# Side-chain changes in a nanobody directed at a Sphingomonas UrcA family protein

The target is a UrcA family protein from Sphingomonas, possibly a single domain of it.

Target sequence: MLLMLQSAPPAPPPEEEILVLSRKMRLIEVDIKAPRRRGKLVLERCRVTNPTGRPELDAIPCEAARACMLDNPATRKQLSQCVEDKAQVRLDAVVAAWRTAA

Starting nanobody, numbered sequentially along the chain: QVQLVESGGGSVQAGGSLRLSCAASGNISDNMLFGWFRQAPGKEREGVAALYVPFDREYYADSVKGRFTVSLDNAKNTVYLQMNSLKPEDTALYYCAARHAKFVFGPLFFDLYDYWGQGTQVTVSA

Structure prediction before any mutation:
Amino acid sequence: MLLMLQSAPPAPPPEEEILVLSRKMRLIEVDIKAPRRRGKLVLERCRVTNPTGRPELDAIPCEAARACMLDNPATRKQLSQCVEDKAQVRLDAVVAAWRTAA
Amino acid sequence: QVQLVESGGGSVQAGGSLRLSCAASGNISDNMLFGWFRQAPGKEREGVAALYVPFDREYYADSVKGRFTVSLDNAKNTVYLQMNSLKPEDTALYYCAARHAKFVFGPLFFDLYDYWGQGTQVTVSA
């Protein structure tokens, strides 16, 4: 029984929980260390410190950070803005998928 | 595209209170992050407090927790910093800062903020 549930996608949260999780994501705290090494930013650490408990959400900030590094951002501000933009797109996609599955 | 004007600085004896104001104008969005920063002579600018307007989420440096309160008057687009139990080490030039933020990363990191006021001096005498 439990093994069968592990192989299926988890049930989407009800709409009330989606709103709570969306709020948690906008307040998510991320420990990012991106020092400049040889003239380029290097992503040395990215860790969510107040996870929502949903892996598909909690992965978003650091996946966004790693994706943003592919564009070789020149400053921490550029990296932060890129992460924010990509995180928003990914959050919207997760929420849309949940609402479609419900 | 956001203008910030601070006011309310001054001189006060230790233990006293001051309230700083930051009037924001221009292209204000629903996703504003406002920050208060300070810089004492010979020191780097440091984060003091921040307010993420969505959800009224407040952030404080450990050195000011329990003494300072950030708040917003939404109708006036004015952010306040109420400073109580002031100490001589709170003496600094205080800045209001802002940025548009869909997520809050580093609310007290000054280098992430886009818009800055000119600063208002706070002096706390022993």

All structures and effects described here are computational predictions, and none has been measured in the laboratory.

## G106→F

Changing G106 in the binder's CDR3 to phenylalanine makes the modelled interaction stronger. Glycine has no side chain and makes no steady contact, whereas the new ring rests against the target's V30, I32 and S80. The binder shifts its position, and its neighbouring F105 picks up target residues I28 and A87. Two salt bridges disappear, from binder R57 to target E29 and from binder D111 to target R76.

Covering the nonpolar strand residues V30 and I32 appears to be worth more than those charge pairs. This variant becomes the parent sequence, the design on which further changes are made and against which they are compared.

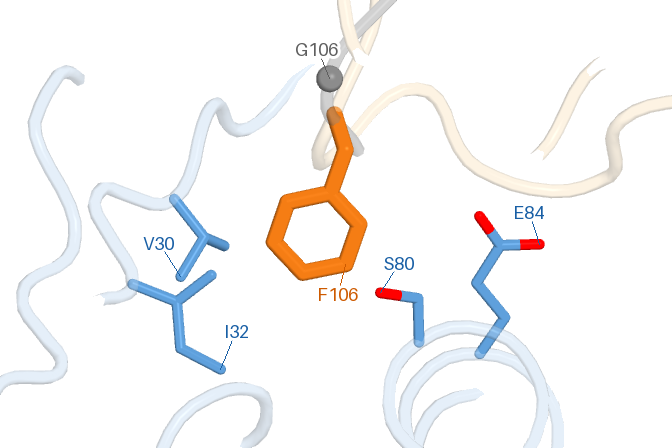
G106→F beside target residues V30, I32, S80 and E84, with the old residue in gray, the new side chain in orange and the target's residues in blue. Each close-up shows one of several predicted models, with close polar atoms joined by dashes; the text goes by what most predictions agree on, which may be fewer bonds.

## F103→Q + P107→K

With F103→Q and P107→K together in CDR3, the modelled interaction is much weaker. In the parent, F103 nestles among the target's M25, R26, E84, A87, Q88 and L91, and P107 lies against target E29. The variant cannot be placed reliably on the target, so its contacts are unknown.

Glutamine lacks the broad nonpolar face of phenylalanine, and lysine lacks the ring with which proline restrains a loop. Either loss could be responsible. Neither change is kept.

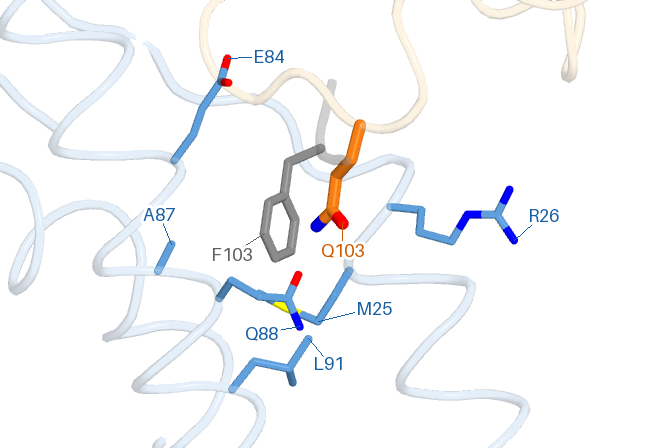
The F103→Q change, with target residues M25, R26, E84, A87, Q88 and L91.

## R99→T

R99→T, also in CDR3, leaves the modelled interaction about the same. The arginine forms a salt bridge with target E84, while the short, uncharged threonine has no lasting contact. Elsewhere, binder D111 regains its salt bridge to target R76 and packs against it.

The bridge to E84 may contribute little, or the recovered one may make up for it. The parent sequence retains R99.

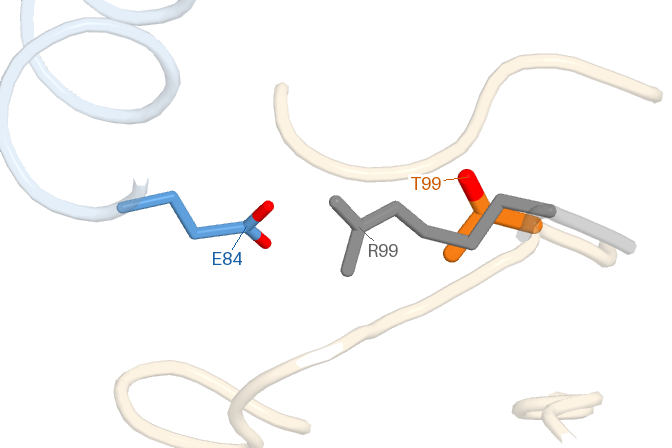
Binder position 99 in the R99→T variant, near target E84.

## Y59→R

The modelled interaction gets weaker when Y59 in CDR2 becomes arginine. The tyrosine only grazes the target's L27 and E29. Arginine packs against E29 and forms a salt bridge with it, and binder R57 pairs with the same glutamate.

These added contacts do not explain the result. One possibility is that crowding two positive side chains around one carboxylate, and stripping water from them, costs more than the pairing returns. Tyrosine stays.

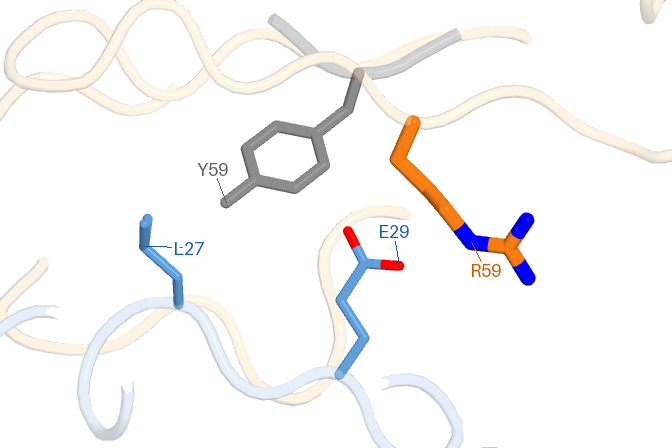
Y59→R shown with target residues L27 and E29.

## F55→R

Putting arginine in place of F55 in CDR2 greatly weakens the modelled interaction. The phenylalanine lies against R23, R26 and L27 on a helix of the target, and without it no dependable binding arrangement emerges.

An aromatic ring can pack against both a leucine and the long stems of arginines. A new arginine would instead bring positive charge to a patch that already carries it, so repulsion is a likely cause. The change is discarded.

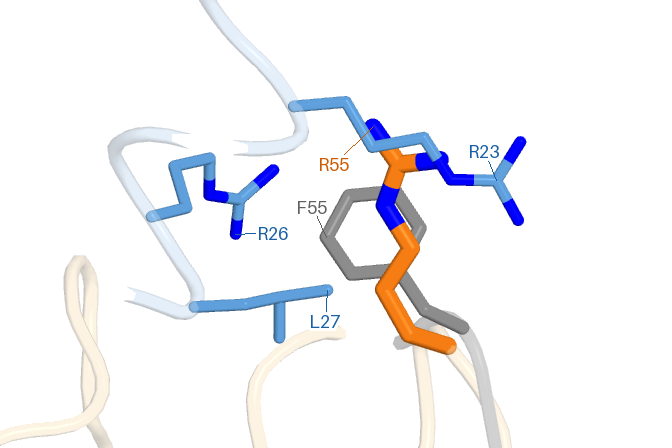
F55→R near target R23, R26 and L27, with the variant laid onto the parent's pose.

## P54→F

Next door in CDR2, P54→F makes the modelled interaction much weaker. The proline has only a glancing contact with target R26, and the phenylalanine variant has no clearly defined position on the target.

So small a contact hardly accounts for the effect. Proline may shape the turn that presents binder residues Y52 and F55, or there may be no room for a large ring. P54 remains in the parent sequence.

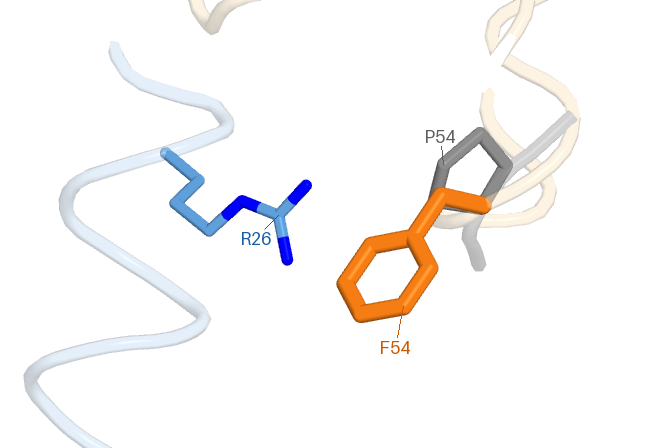
P54→F and target R26, with the variant superimposed on the parent's pose.

## Y52→F + Y59→N

Combining Y52→F and Y59→N in CDR2 gives a weaker modelled interaction. Binder Y52 makes a hydrogen bond to target R26 and packs against L27, but phenylalanine, which lacks the hydroxyl, holds neither contact steadily. At position 59, the tyrosine's faint contact with target L27 and E29 gives way to an equally faint one between asparagine and target E84.

CDR2 seems to lose some of its hold around L27, although the loss cannot be assigned to either change alone. Both tyrosines are retained.

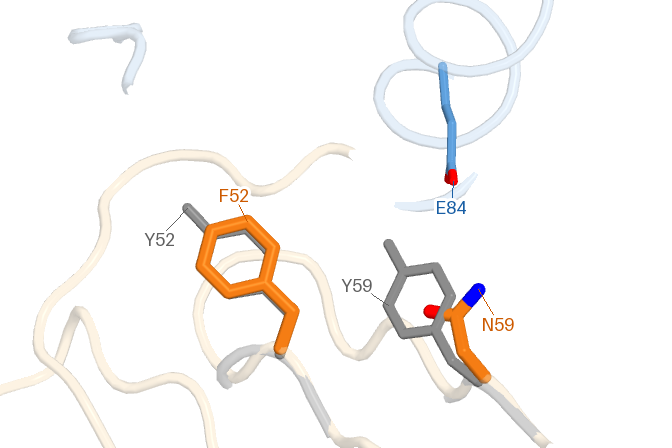
Y52→F + Y59→N with target E84, the parent binder being laid onto the variant's pose.

## K102→L + L108→W

The CDR3 pair K102→L and L108→W makes the modelled interaction much stronger. Position 102 keeps its backbone hydrogen bond to target R26, which either side chain allows. At position 108, leucine has no steady contact, while tryptophan forms a hydrogen bond with target E29, a natural partner for its ring NH.

Other binder residues also engage more closely. Y59 makes a hydrogen bond to the backbone of target L27, V104 packs against L27, and F105 gains a backbone-to-backbone hydrogen bond with target I28. The loop apparently seats better along this stretch of the target, and removing a positive charge near R26 may help as well. The two contributions cannot be separated, and both changes enter the parent sequence.

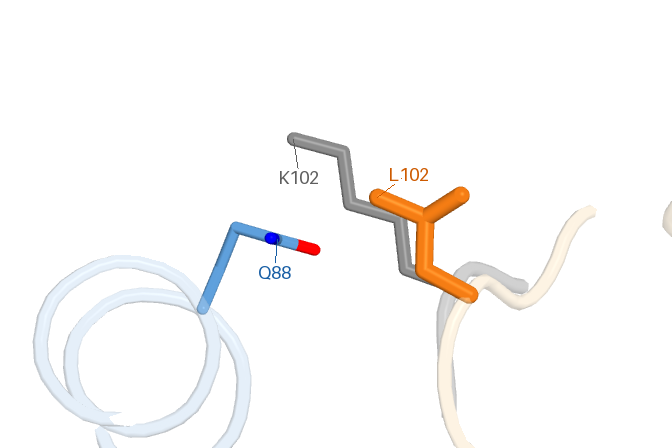
The K102→L change, with target Q88.

## Y52→W

Enlarging Y52 to tryptophan leaves the modelled interaction far weaker. The tyrosine's hydrogen bond to target R26 and its packing on L27 are replaced by packing on R26 alone. Binder V104 loses both its backbone hydrogen bond to R26 and its contact with L27, and binder Y59 lets go of the L27 backbone.

A new salt bridge from binder R57 to target E29 and a contact between binder L102 and target Q88 do not compensate. The larger ring probably pushes neighbouring residues out of place, so a CDR2 change disturbs CDR3 too. It is not carried forward.

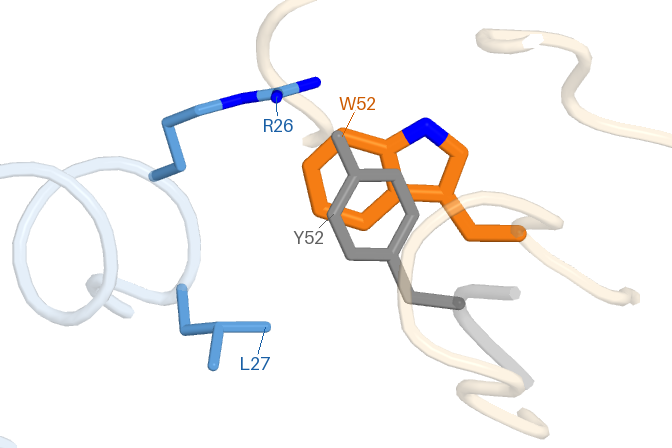
Y52→W next to target residues R26 and L27.

## Y52→K + F105→Y

When Y52→K in CDR2 is joined by F105→Y in CDR3, the modelled interaction weakens sharply. No trustworthy complex is predicted. In the parent, Y52 meets target R26 and L27, while F105 sits among target M25, I28, V30, P61, V83, E84 and A87 and pairs its backbone with I28 and V30.

Lysine would put a positive charge beside R26, and tyrosine would add a hydroxyl to a largely nonpolar pocket. Both are plausible liabilities, and this variant does not distinguish them. The parent sequence is unchanged.

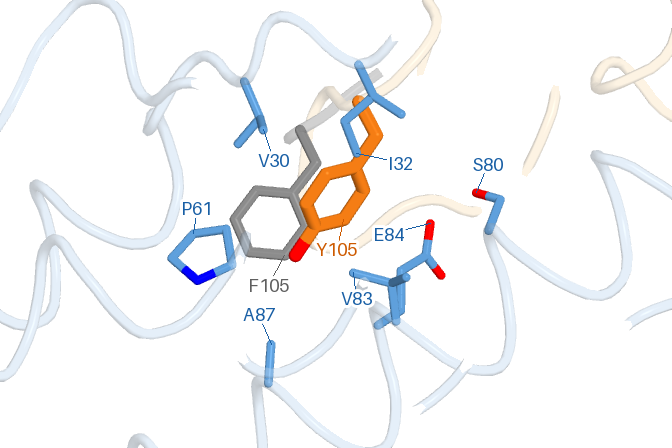
F105→Y among target residues V30, I32, P61, S80, V83, E84 and A87.

## F55→Y + D111→E

F55→Y in CDR2 and D111→E in CDR3 together strengthen the modelled interaction. Tyrosine keeps the ring's contacts with target R23 and L27, though not with R26. Glutamate preserves the aspartate's salt bridge to target R76 and, being one carbon longer, also packs against that residue.

Binder N31 and Y52 both lose their hydrogen bonds to R26, so those bonds are evidently not essential, and the value of Y52 may lie more in its fit against L27. The gain could come from the closer contact with R76, from the tyrosine, or from both. The pair is adopted into the parent sequence.

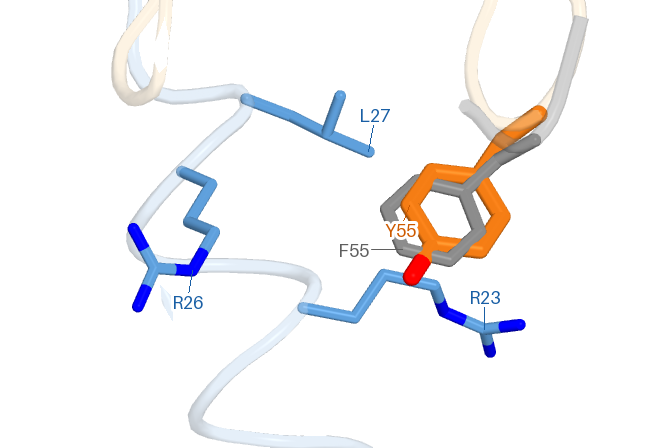
F55→Y alongside target residues R23, R26 and L27.

## F109→D + L112→V

With F109→D and L112→V in CDR3, the modelled interaction is essentially unchanged. F109 packs against target I32 and R76, whereas aspartate gives up that packing for a salt bridge to R76. L112 touches target K77 and S80, and the shorter valine reaches only S80. Binder L102 also gains a backbone hydrogen bond to target E84.

The new polar contacts may roughly offset the lost packing. With no net advantage, neither change is taken up.

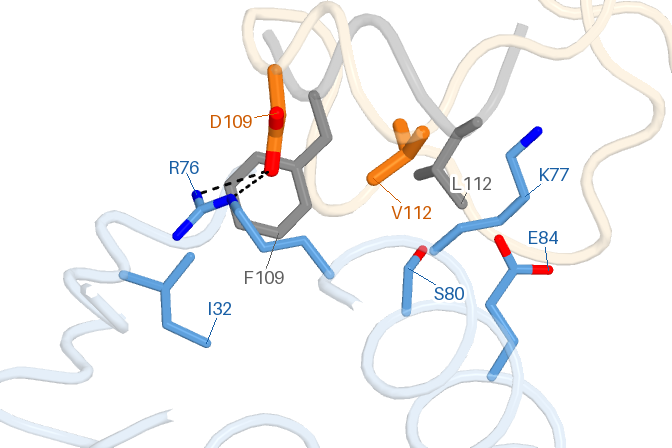
F109→D + L112→V, with target residues I32, R76, K77, S80 and E84.

## R99→Q

Glutamine in place of R99 makes no appreciable difference to the modelled interaction. The salt bridge to target E84 is lost, and glutamine finds no steady partner.

This time no contact appears elsewhere to compensate. Taken with R99→T, the result suggests that this bridge adds little, as is common for charge pairs that compete with water. The parent keeps its arginine.

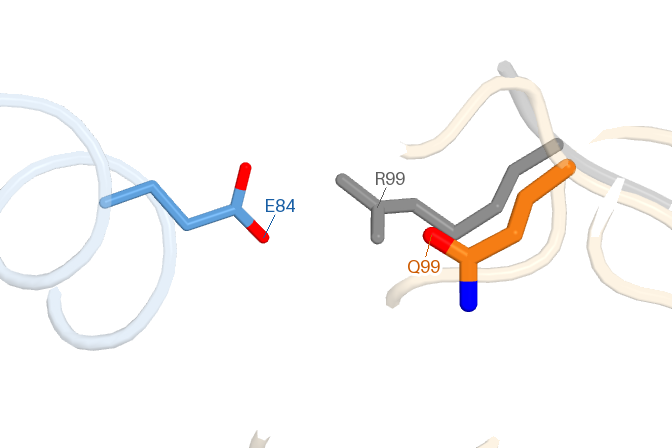
R99→Q in relation to target E84.

## P107→G

P107→G in CDR3 produces a much weaker modelled interaction. Proline rests against target E29, and glycine makes no stable contact. Binder F105 loses its backbone hydrogen bond to target I28 and its packing on E84, and binder Y59 loses its bond to the L27 backbone. New contacts from binder Y55 to target R26 and from the L102 backbone to target E84 do not make up the difference.

Proline restricts the backbone, while glycine frees it. P107 therefore probably holds CDR3 in a shape that suits the target, which would also fit the earlier variant containing P107→K. The proline stays.

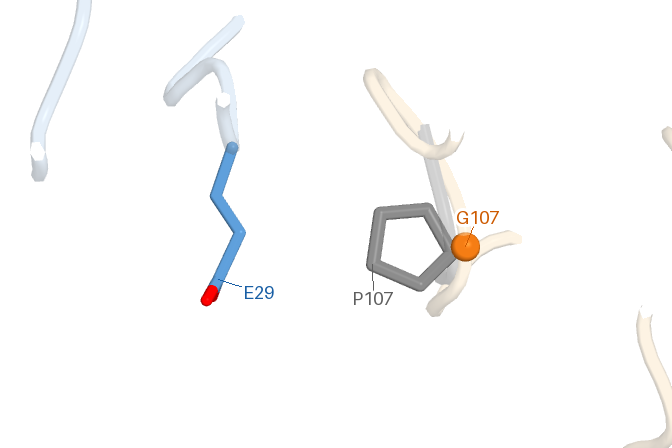
P107→G opposite target E29.

## V104→P + F110→P

Introducing two prolines into CDR3, V104→P and F110→P, weakens the modelled interaction greatly. V104 packs against target L27 and makes a backbone-to-backbone hydrogen bond with R26. Proline touches both residues, but the bond is gone. At position 110, a marginal contact with target R76 disappears. The bonds from binder F105 to target I28 and from binder Y59 to target L27 are lost too.

Proline has no backbone NH to donate, so position 104 is the likelier source of the loss, although the second proline may also distort the loop. Neither is kept.

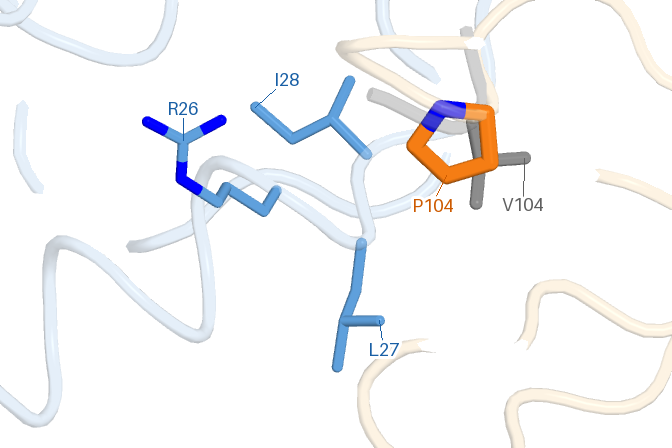
V104→P from the V104→P + F110→P variant, with target R26, L27 and I28.

## D30→G + V104→P

Pairing D30→G in CDR1 with V104→P again makes the modelled interaction much weaker. Binder position 30 has no steady target contact before or after. P104 packs only against target R26, without the valine's backbone bond. Binder F105 and Y59 lose the same hydrogen bonds as before, and binder Y52 leaves target L27. The L102 contacts gained with target E84 are not enough to offset this.

Two variants sharing V104→P thus lose the same set of bonds. That points to the proline disrupting the backbone pairing, though it is never tested alone. The parent sequence stands.

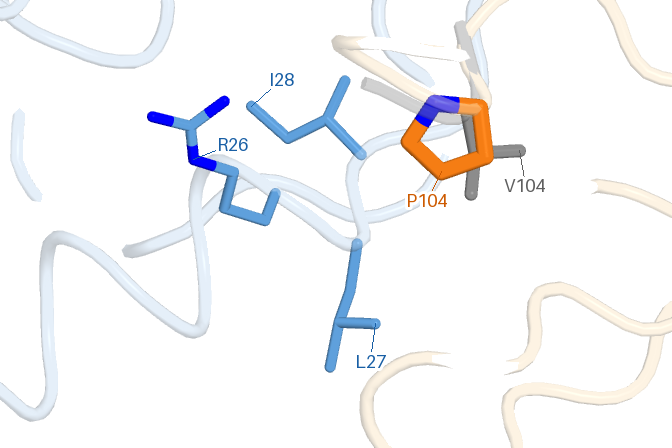
V104→P from the D30→G + V104→P variant, with target R26, L27 and I28.

## L112→E

Changing L112 in CDR3 to glutamate leaves the modelled interaction far weaker. Leucine packs against K77 and S80 on a target helix. Glutamate makes a hydrogen bond to S80 but loses the packing, and it forms no salt bridge with K77.

Since valine is tolerated here alongside F109→D, the problem is probably charge more than size. A carboxylate is costly to shield from water, and this one would lie close to the binder's own E111 and D114. Leucine is retained.

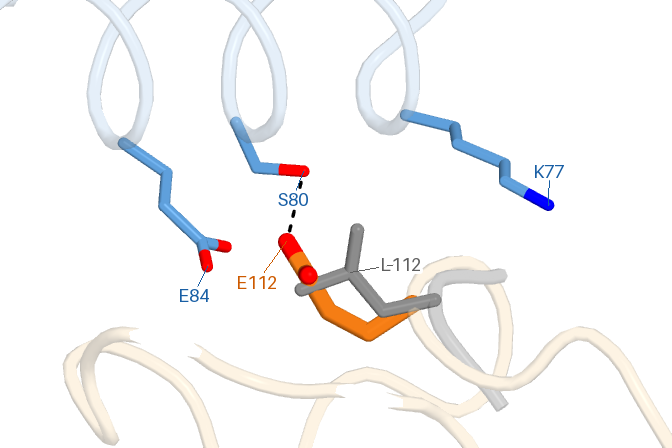
L112→E near target residues K77, S80 and E84.

## What the target wants from a binder

The best design carries F55→Y + K102→L + G106→F + L108→W + D111→E. Its modelled interaction is much stronger than that of the starting nanobody, and its interface is predicted with confidence.

Final sequence: QVQLVESGGGSVQAGGSLRLSCAASGNISDNMLFGWFRQAPGKEREGVAALYVPYDREYYADSVKGRFTVSLDNAKNTVYLQMNSLKPEDTALYYCAARHALFVFFPWFFELYDYWGQGTQVTVSA

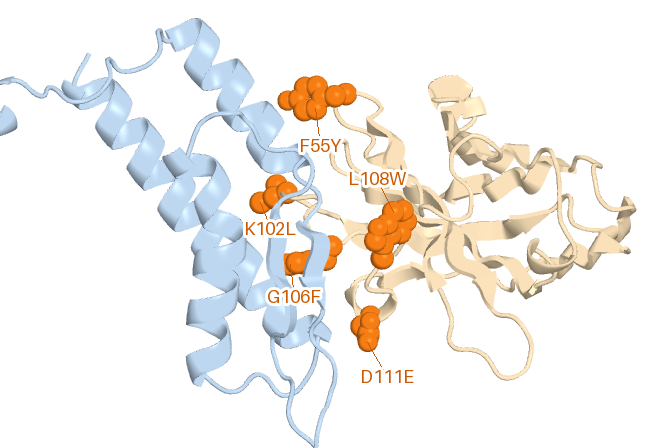
The whole final complex, with the target in pale blue, the binder in pale orange and the side chains that differ from the start as orange spheres.

The predictions favor a CDR3 that pairs its backbone with target R26, I28 and V30 while filling the neighbouring nonpolar surface with aromatic rings. Binder F103 lies by target M25, A87 and L91, F105 occupies the pocket around I28, V30, P61 and V83, and F106 covers V30 and I32. This arrangement appears to need a residue with a backbone NH at 104, such as valine, and a proline at 107. Leucine at 102 and a hydrogen-bonding tryptophan at 108 are favored as a pair.

In CDR2, the predictions favor tyrosines at 52 and 59 around target L27, proline at 54, and an uncharged aromatic ring at 55. Along the target's R76 to S80 stretch, they favor an acidic residue at binder position 111 and a nonpolar one at 112. Binder D114 supplies a further salt bridge to target K77 but is untested, while position 99 tolerates neutral replacements.

The changes to avoid are positive charge beside target R23 and R26, larger rings at binder positions 52 and 54, proline at 104, glycine at 107 and glutamate at 112. Extra salt bridges are a poor guide on this surface, where predicted strength follows nonpolar fit and intact backbone pairing more closely.